The target is shikimate kinase from Bacillota.

Target sequence: MKNIVLIGIMGCGKTTIAKLLADKLQRPVIDTDEYIVEKYQQTIQEMFEVSEEYFRNKETEACKDIARLDGHIVSTGGGVVLNSLNIDYLKQNGIIIYIDRPIDNILIDVETSTRPLLKEGPQKLFDLKKQRHQLYLDACDAHLINNDTIENIIDKIMELIKK

Starting nanobody (both chains are numbered sequentially): AVQLQASGGGFVQPGGSLRLSCAASGFTFRFAYMGWFRQAPGKEREFVSYISIDTGSTYYADSVKGRFTISRDNSKNTVYLQMNSLRAEDTATYYCAKDTGYYSSDGGPPIYYWGQGTQVTVSS

The predicted pose of the binder on its target:
């Protein structure tokens, strides 16, 4: 049974979608960053203090480990597409779905008390999508636009995985 | 290695001005998002200003809007903070920061490389 791997920028809905999808399908959920932290017993900040390359190597090892799982819902860090080797691993036993949420929708849905991400202003989010959109498109097996209700995107994913 | 050296701090009277500089090395500066943060004694480090890689895209905390201006000189690998109309509450250690480009899947706070701080003291 192939894994369902969600990719996309922060605020696209990956974490929420992964949890709801896992509950609906009665499948386990795994987050690549949480996996890295648990496996190596280091925070992401601590890993970057060594170097960016150090973190990215751990990220690739996580993708390799996760590729051996079956039937998991996988939520990925937004930068997983920066190294194509990560995508090669995840595709070995997974369907990669790009969750594309329009930036305007992300900005409207900001929860200020729990999401400090946009305190630096919206330009970073636009720049990030511009930088990575083509990488997500190149990596994915399916491109889904998340511009409606959470139920709508769940239904789209459910219809996709039936085929 | 990423190195960020902030300078230009000092003592200034209320209403005065200071210009902070941050010399950067160990990365391709023109492709880096840069920021300034500050930390007063006994307080959490707080956001001051941010500049994107595109020309003219700048952001400021509400407490400094209209008084502080962030800028960059890509030929000198340097980011600046021009601080005008300084107030006692601006007294803090000011830190230059480079955005690592890391973003968690759940949209948690960015991770920065931090420079050495420079002290700004606004007192009569």
């Amino acid at each position: 049974m192939k894994n369902i791997v969600l990719i996309g920028i922060m605020g696209c809905g990956k974490t929420t979608i992964a949890k709801l999808l896992a509950d609906k399908l009665q499948r386990p959920v795994i987050d690549t960053d949480e996996y890295i932290v648990e496996k190596y017993q280091q925070t992401i900040q601590e890993m970057f203090e060594v170097s960016e390359e150090y973190f990215r190597n751990k990220e690739t090892e996580a993708c390799k480990d996760i590729a051996r799982l079956d039937g998991h819902i996988v939520s990925t860090g937004g930068g997983v597409v920066l190294n194509s080797l990560n995508i090669d691993y995840l595709k070995q036993n997974g369907i990669i779905i790009y969750i594309d949420r329009p930036i305007d929708n992300i900005l409207i849905d900001v929860e200020t008390s729990t999401r400090p991400l946009l305190k630096e202003g919206p330009q970073k989010l636009f720049d990030l999508k511009k930088q990575r959109h083509q990488l997500y498109l190149d990596a994915c097996d399916a491109h889904l636009i998340n511009n409606d209700t959470i139920e709508n995107i769940i239904d789209k994913i459910m219809e996709l995985i039936k085929k | 290695a990423v190195q960020l050296q902030a300078s230009g701090g000092g003592f200034v009277q209320p209403g005065g001005s200071l210009r902070l500089s941050c010399a950067a090395s160990g990365f391709t500066f023109r492709f880096a998002y840069m920021g300034w943060f500050r930390q007063a004694p006994g307080k959490e480090r707080e956001f001051v200003s941010y500049i994107s890689i595109d020309t003219g895209s700048t952001y400021y905390a509400d407490s400094v809007k209209g008084r502080f201006t962030i800028s960059r000189d890509n030929s000198k690998n340097t980011v600046y903070l021009q601080m005008n109309s300084l107030r006692a509450e601006d007294t803090a250690t000011y830190y230059c920061a480079k955005d690592t480009g890391y973003y968690s899947s759940d949209g948690g706070p960015p991770i920065y490389y931090w420079g050495q701080g420079t002290q700004v003291t606004v007192s009569s």

Every structure here is computed, and every effect comes from comparing predictions rather than measurements.

## Step 1: Three tyrosines

Binder tyrosines 50 and 102 change to aspartate, and tyrosine 103 to valine. On the target, Tyr50 touches Glu120 and Lys124, while Tyr102 hydrogen-bonds to Asp33 and lies against Ile44, Phe48 and Phe55. Tyr103 nestles among target Met10, Leu117, Lys124 and Leu128.

Applied together, these replacements yield a looser predicted binder, with no reliable placement. Small side chains probably cannot cover the largely nonpolar surfaces that the rings occupy.

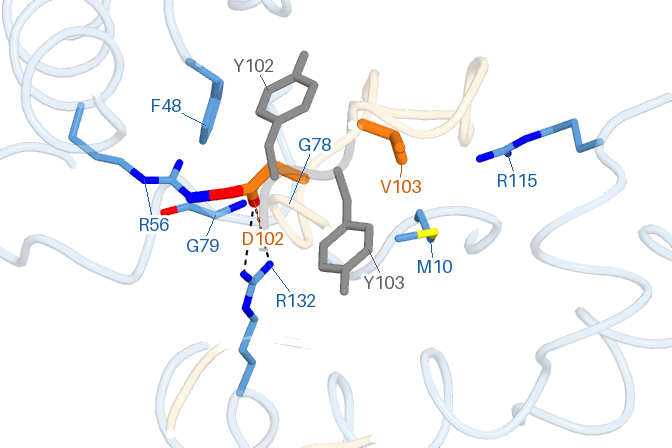
Tyrosine 103 to valine and tyrosine 102 to aspartate near target Met10 and Phe48, with old side chains gray, new ones orange and target residues blue. These views use one predicted model apiece and draw its polar contacts as dashes; a bond that most other predictions lack is treated as absent in the text.

## Step 2: Charges in CDR3

Tyrosine 102 changes to arginine, and aspartate 106, whose backbone bonds to target Arg115, to threonine.

With this pair, the binder is expected to bind less tightly. Its position is uncertain, but arginine may suit the hydrophobic surroundings of Tyr102 poorly, despite target Asp33 nearby.

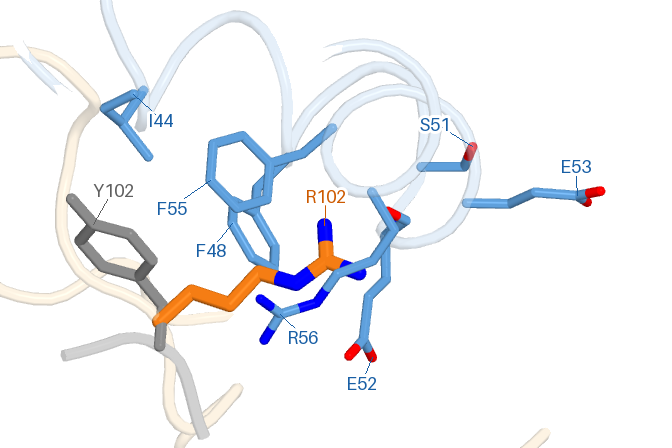
Tyrosine 102 to arginine, overlaid on the earlier pose, near target Ile44, Phe48 and Phe55.

## Step 3: Positions 57, 103 and 112

Serine 57, which touches target Gln123, changes to asparagine, and tyrosine 103 to glutamine. Tyrosine 112, hydrogen-bonded to target Glu120, changes to phenylalanine.

Following these replacements, the complex shows impaired predicted binding and no dependable geometry. Losing the Tyr103 ring or the Tyr112 hydroxyl could be responsible.

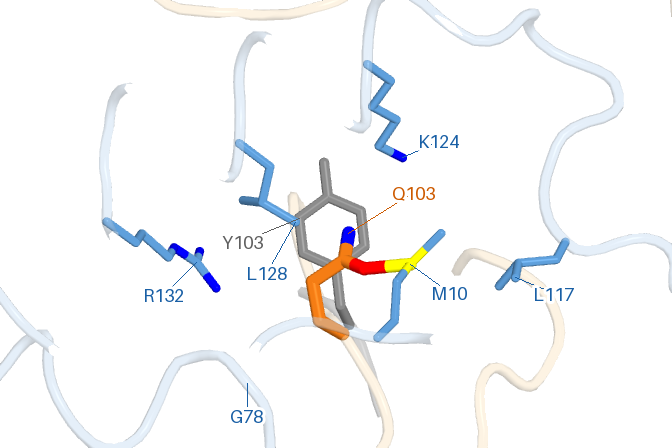
Tyrosine 103 to glutamine among target Met10, Leu117, Lys124 and Leu128.

## Step 4: Two aspartates

Threonine 28 in CDR1 and tyrosine 59 in CDR2 both change to aspartate. Thr28 has no lasting contact, whereas Tyr59 lies along target residues 120 to 123.

Predicted binding increases greatly, and this variant replaces the starting design as the incumbent, the best so far. Asp28 remains unengaged. Asp59 covers less surface but keeps a hydrogen bond to the target's Gln123 backbone, and binder Tyr50 takes over from Tyr33 in bonding to target Asp127. That rearrangement may help, though neither replacement can be credited alone.

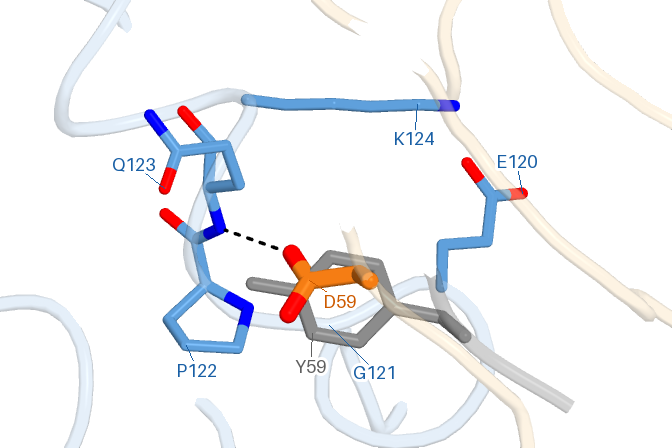
Tyrosine 59 to aspartate beside target Gly121, Pro122 and Gln123.

## Step 5: Larger side chains

Serine 52 changes to asparagine, threonine 58 to tyrosine, and glycine 101 to tryptophan. On the target, Ser52 bonds to Asp127, Thr58 grazes Gln123, and the Gly101 backbone bonds to Arg132.

The variant shows poorer predicted binding. Both bonds survive and Trp101 reaches target Leu128, but binder Tyr50 and Asp59 lose packing. Added bulk may gain a local contact while unseating CDR2.

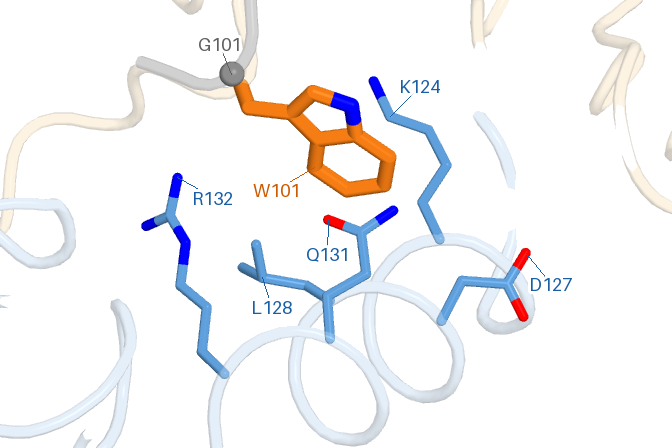
Glycine 101 to tryptophan near target Leu128 and Arg132.

## Step 6: Positions 33, 100 and 112

Tyrosine 33 changes to serine, threonine 100 to lysine, and tyrosine 112 to glutamine. Tyr33 rests on target Asp127 and Thr100 on Phe48, while Tyr112 now bonds to both Glu120 and Lys124.

The predicted effect is to weaken binding greatly. No clear pose emerges; removing two rings and putting a charge beside target Phe48 are both plausible costs.

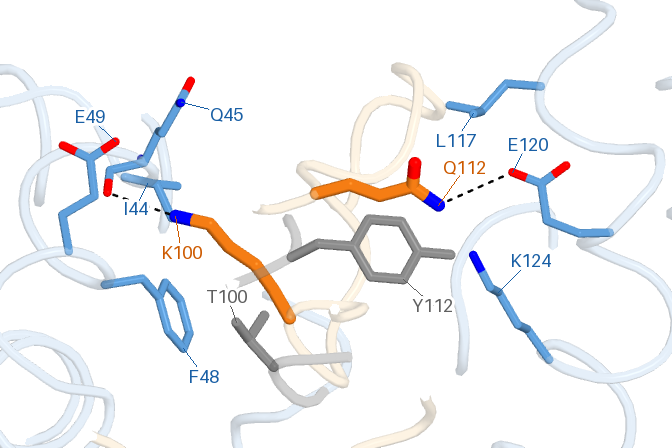
Tyrosine 112 to glutamine and threonine 100 to lysine, with target Phe48, Glu120 and Lys124.

## Step 7: Positions 58, 102 and 105

Threonine 58 changes to glutamine, tyrosine 102 to arginine, and serine 105, hydrogen-bonded to target Thr15 and Asp31, to asparagine.

Applied to the incumbent, these yield a far looser predicted binder that cannot be placed reliably. Both Arg102 variants fare poorly, suggesting a preference for the ring, although neither isolates it.

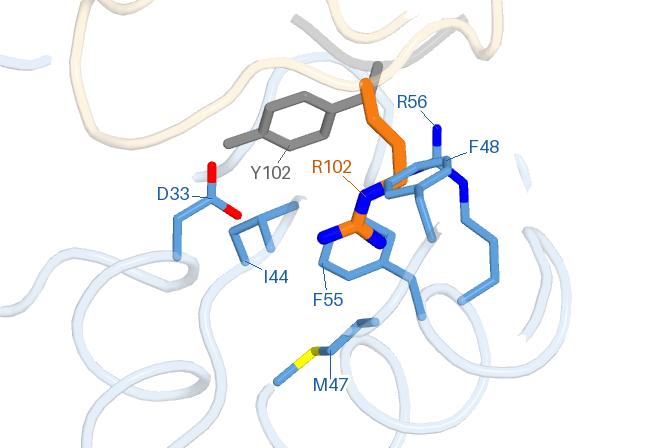
Tyrosine 102 to arginine, overlaid on the earlier pose, near target Asp33, Phe48 and Phe55.

## Step 8: Positions 107 and 112

Glycine 107, without a stable partner, changes to glutamine, and tyrosine 112 to leucine.

With these, the binder is expected to bind much less tightly. The new contacts are uncertain, but leucine cannot reproduce tyrosine's hydrogen bonds to target Glu120 and Lys124, a likely cost.

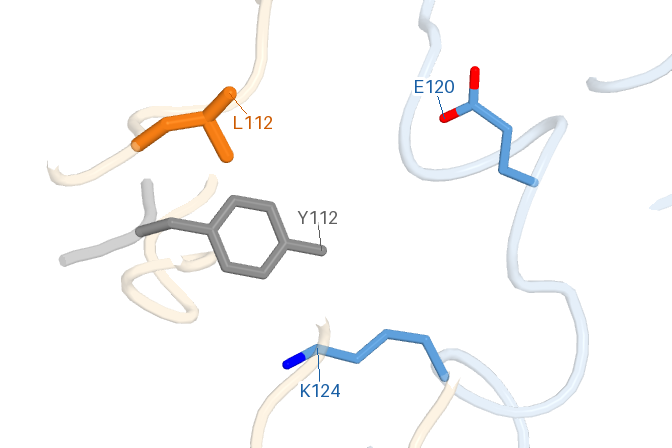
Tyrosine 112 to leucine beside target Glu120 and Lys124.

## Step 9: Positions 50, 105 and 107

Tyrosine 50 changes to histidine, serine 105 to asparagine, and glycine 107 to aspartate. Tyr50 spans target Gln123, Lys124 and Asp127.

Following these replacements, modelled binding is severely impaired. His50 touches only target Glu120, and Asp107 finds no steady partner. Asn105 bonds to target Lys14, Asp31, Ser75 and the Thr76 backbone. New hydrogen bonds often just replace bonds to water, so they may not repay the loss of Tyr50.

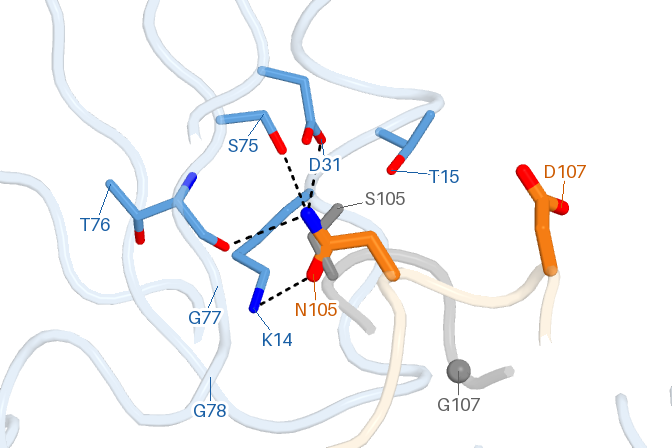
Serine 105 to asparagine and glycine 107 to aspartate, with target Lys14, Asp31, Ser75 and Thr76.

## Step 10: Positions 33, 52 and 59

Tyrosine 33 changes to phenylalanine, serine 52 to alanine, and aspartate 59 back to tyrosine. The first two contact target Asp127, and Asp59 touches Gly121 and Gln123.

Binding is expected to increase, and this variant becomes the incumbent. Phe33 fits against target Lys124, Asp127, Leu128 and Gln131, Ala52 rests on Asp127, and Tyr59 again covers residues 120 to 123. Binder Asp54 and the Phe31 backbone gain bonds to target Gln131, and Ser57 to Asp127, although Ser105 loses its bond to Thr15. Shedding two hydroxyls may let the loops settle against this helix.

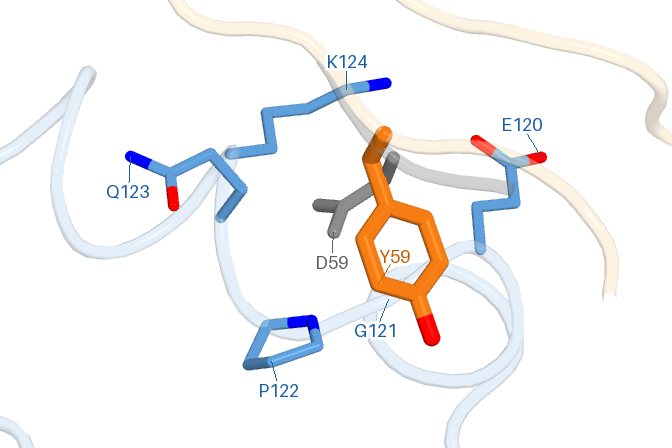
Aspartate 59 to tyrosine along target Glu120, Gly121, Pro122 and Gln123.

## Step 11: The CDR1 rings

Phenylalanine 31 changes to tyrosine, and phenylalanine 33 to aspartate. Both contact the target helix bearing Gln131.

The variant shows far poorer predicted binding, without a trustworthy pose. Aspartate probably sacrifices the ring's packing while bringing a like charge close to target Asp127.

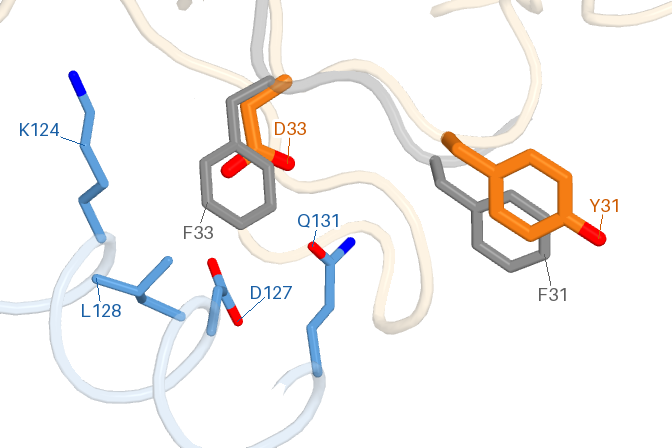
Phenylalanine 33 to aspartate and phenylalanine 31 to tyrosine, overlaid on the earlier pose, near target Asp127 and Gln131.

## Step 12: Positions 55, 110 and 113

Threonine 55 changes to histidine, proline 110 to methionine, and tyrosine 113 to asparagine. They touch target Lys130, Leu117 and Phe48 respectively, and Tyr113 also bonds to the backbones of Phe48 and Glu52.

What this does to predicted binding is weaken it sharply. Placement is unresolved, but asparagine probably lacks tyrosine's reach, and losing proline may loosen CDR3.

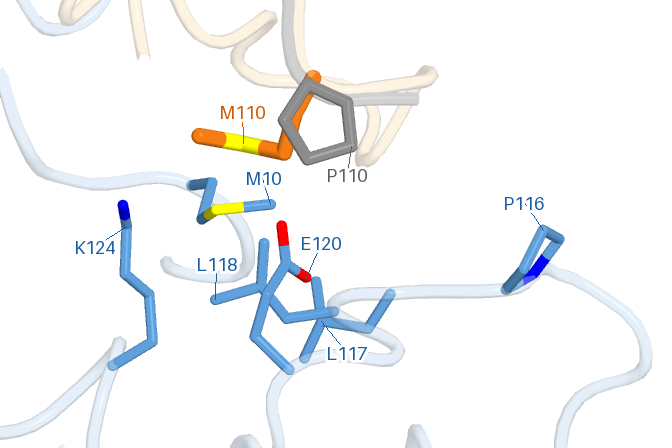
Proline 110 to methionine near target Pro116 and Leu117.

## Step 13: Positions 54 and 109

Aspartate 54, bonded to target Gln131, changes to glycine. Proline 109, against target Pro116, changes to arginine.

Together they yield a much looser predicted binder. Arg109 still touches Pro116 and Ser105 regains target Thr15, but Gly54 loses the Gln131 bond and binder Asp99 loses packing against target Lys124. Greater flexibility in both loops may add to the cost.

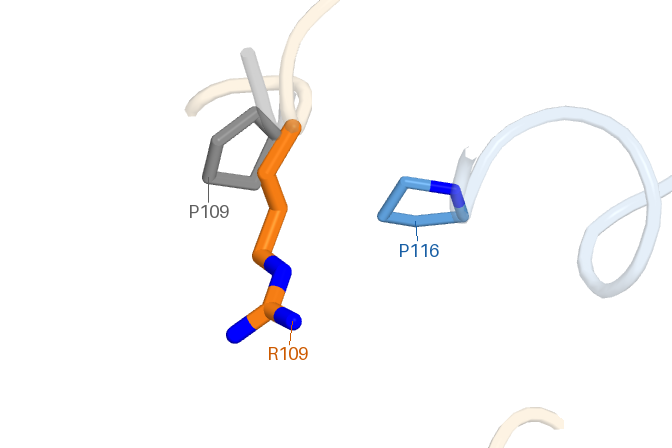
Proline 109 to arginine beside target Pro116.

## Step 14: Positions 54 and 110

Aspartate 54 changes to alanine, and proline 110, resting on target Leu117, to glycine.

With these, the binder is expected to bind far less tightly. Neither new residue keeps a steady contact, and binder Asp99 again loses packing. The parallel with the previous step implicates Asp54, but both variants also remove a proline.

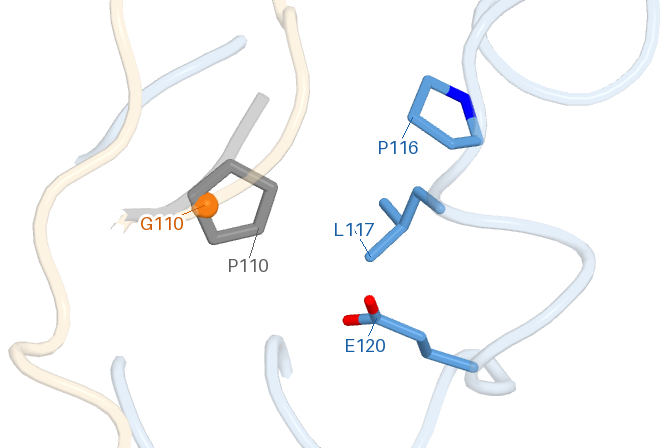
Proline 110 to glycine near target Pro116, Leu117 and Glu120.

## Step 15: Positions 55, 107 and 113

Threonine 55 changes to aspartate, tyrosine 113 to threonine, and glycine 107, now brushing target Arg115 and Pro116, to lysine.

Afterwards, the complex shows greatly impaired predicted binding and no settled arrangement. Losing Tyr113's hold on target Phe48 may matter, as may repulsion between the new lysine and Arg115.

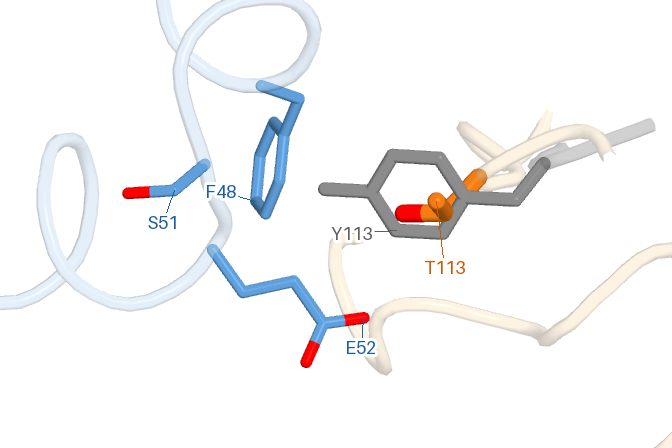
Tyrosine 113 to threonine beside target Phe48, Ser51 and Glu52.

## Step 16: Positions 98, 99 and 103

Lysine 98 changes to valine, and aspartate 99 and tyrosine 103 both to leucine. Lys98 forms a salt bridge with target Glu52, and Asp99 with Lys124.

Binding is expected to decrease steeply relative to the incumbent. The pose is uncertain, but nonpolar side chains cannot preserve either bridge, and leucine may underfill the space Tyr103 occupies.

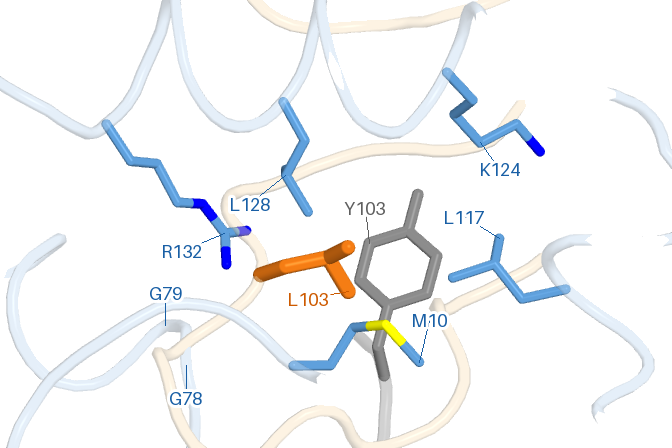
Tyrosine 103 to leucine, overlaid on the earlier pose, among target Met10, Leu117 and Leu128.

## Step 17: Positions 57 and 103

Serine 57, which touches target Gln123 and bonds to Asp127, changes to glycine, and tyrosine 103 to asparagine.

The variant shows much poorer predicted binding, and the binder shifts. Gly57 only grazes Asp127. Asn103 keeps target Met10 and gains a backbone bond to Gly78, but leaves Leu117, Lys124 and Leu128. This suggests that the ring helps anchor the binder's orientation.

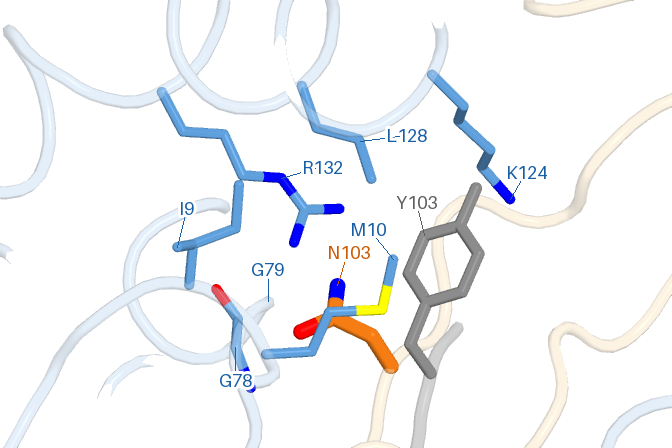
Tyrosine 103 to asparagine near target Met10, Gly78 and Leu128.

## What this target wants

The best design comes from step 10 and is predicted to bind far better than the start. It carries threonine 28 to aspartate, tyrosine 33 to phenylalanine, and serine 52 to alanine.

Final sequence: AVQLQASGGGFVQPGGSLRLSCAASGFDFRFAFMGWFRQAPGKEREFVSYIAIDTGSTYYADSVKGRFTISRDNSKNTVYLQMNSLRAEDTATYYCAKDTGYYSSDGGPPIYYWGQGTQVTVSS

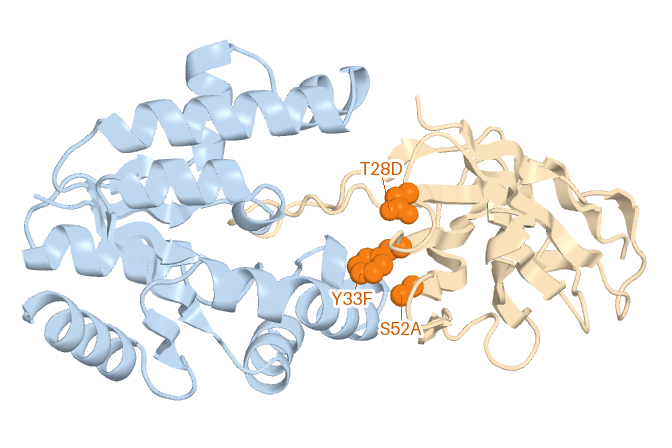
The final complex, with the target pale blue, the binder pale orange and side chains that differ from the start as orange spheres.

The predictions favor an aromatic CDR3: Tyr102 against target Ile44, Phe48 and Phe55, Tyr103 against Met10, Leu117 and Leu128, and Tyr112 and Tyr113 combining packing with hydrogen bonds. Around these, they favor binder Lys98 and Asp99 for complementary charge, and prolines 109 and 110 against target Pro116 and Leu117.

Along the target helix from Gln123 to Gln131, they favor binder Phe33 and Tyr50 as rings, a small residue at 52, and hydrogen-bonding side chains at 54 and 57. Position 59 appears more tolerant, since aspartate and tyrosine each occur in an improved design.

They disfavor trading the core rings for smaller or charged residues, removing the salt bridges or prolines, and adding bulk that disturbs neighboring contacts. Because every step combines replacements, these preferences for individual positions remain inferences.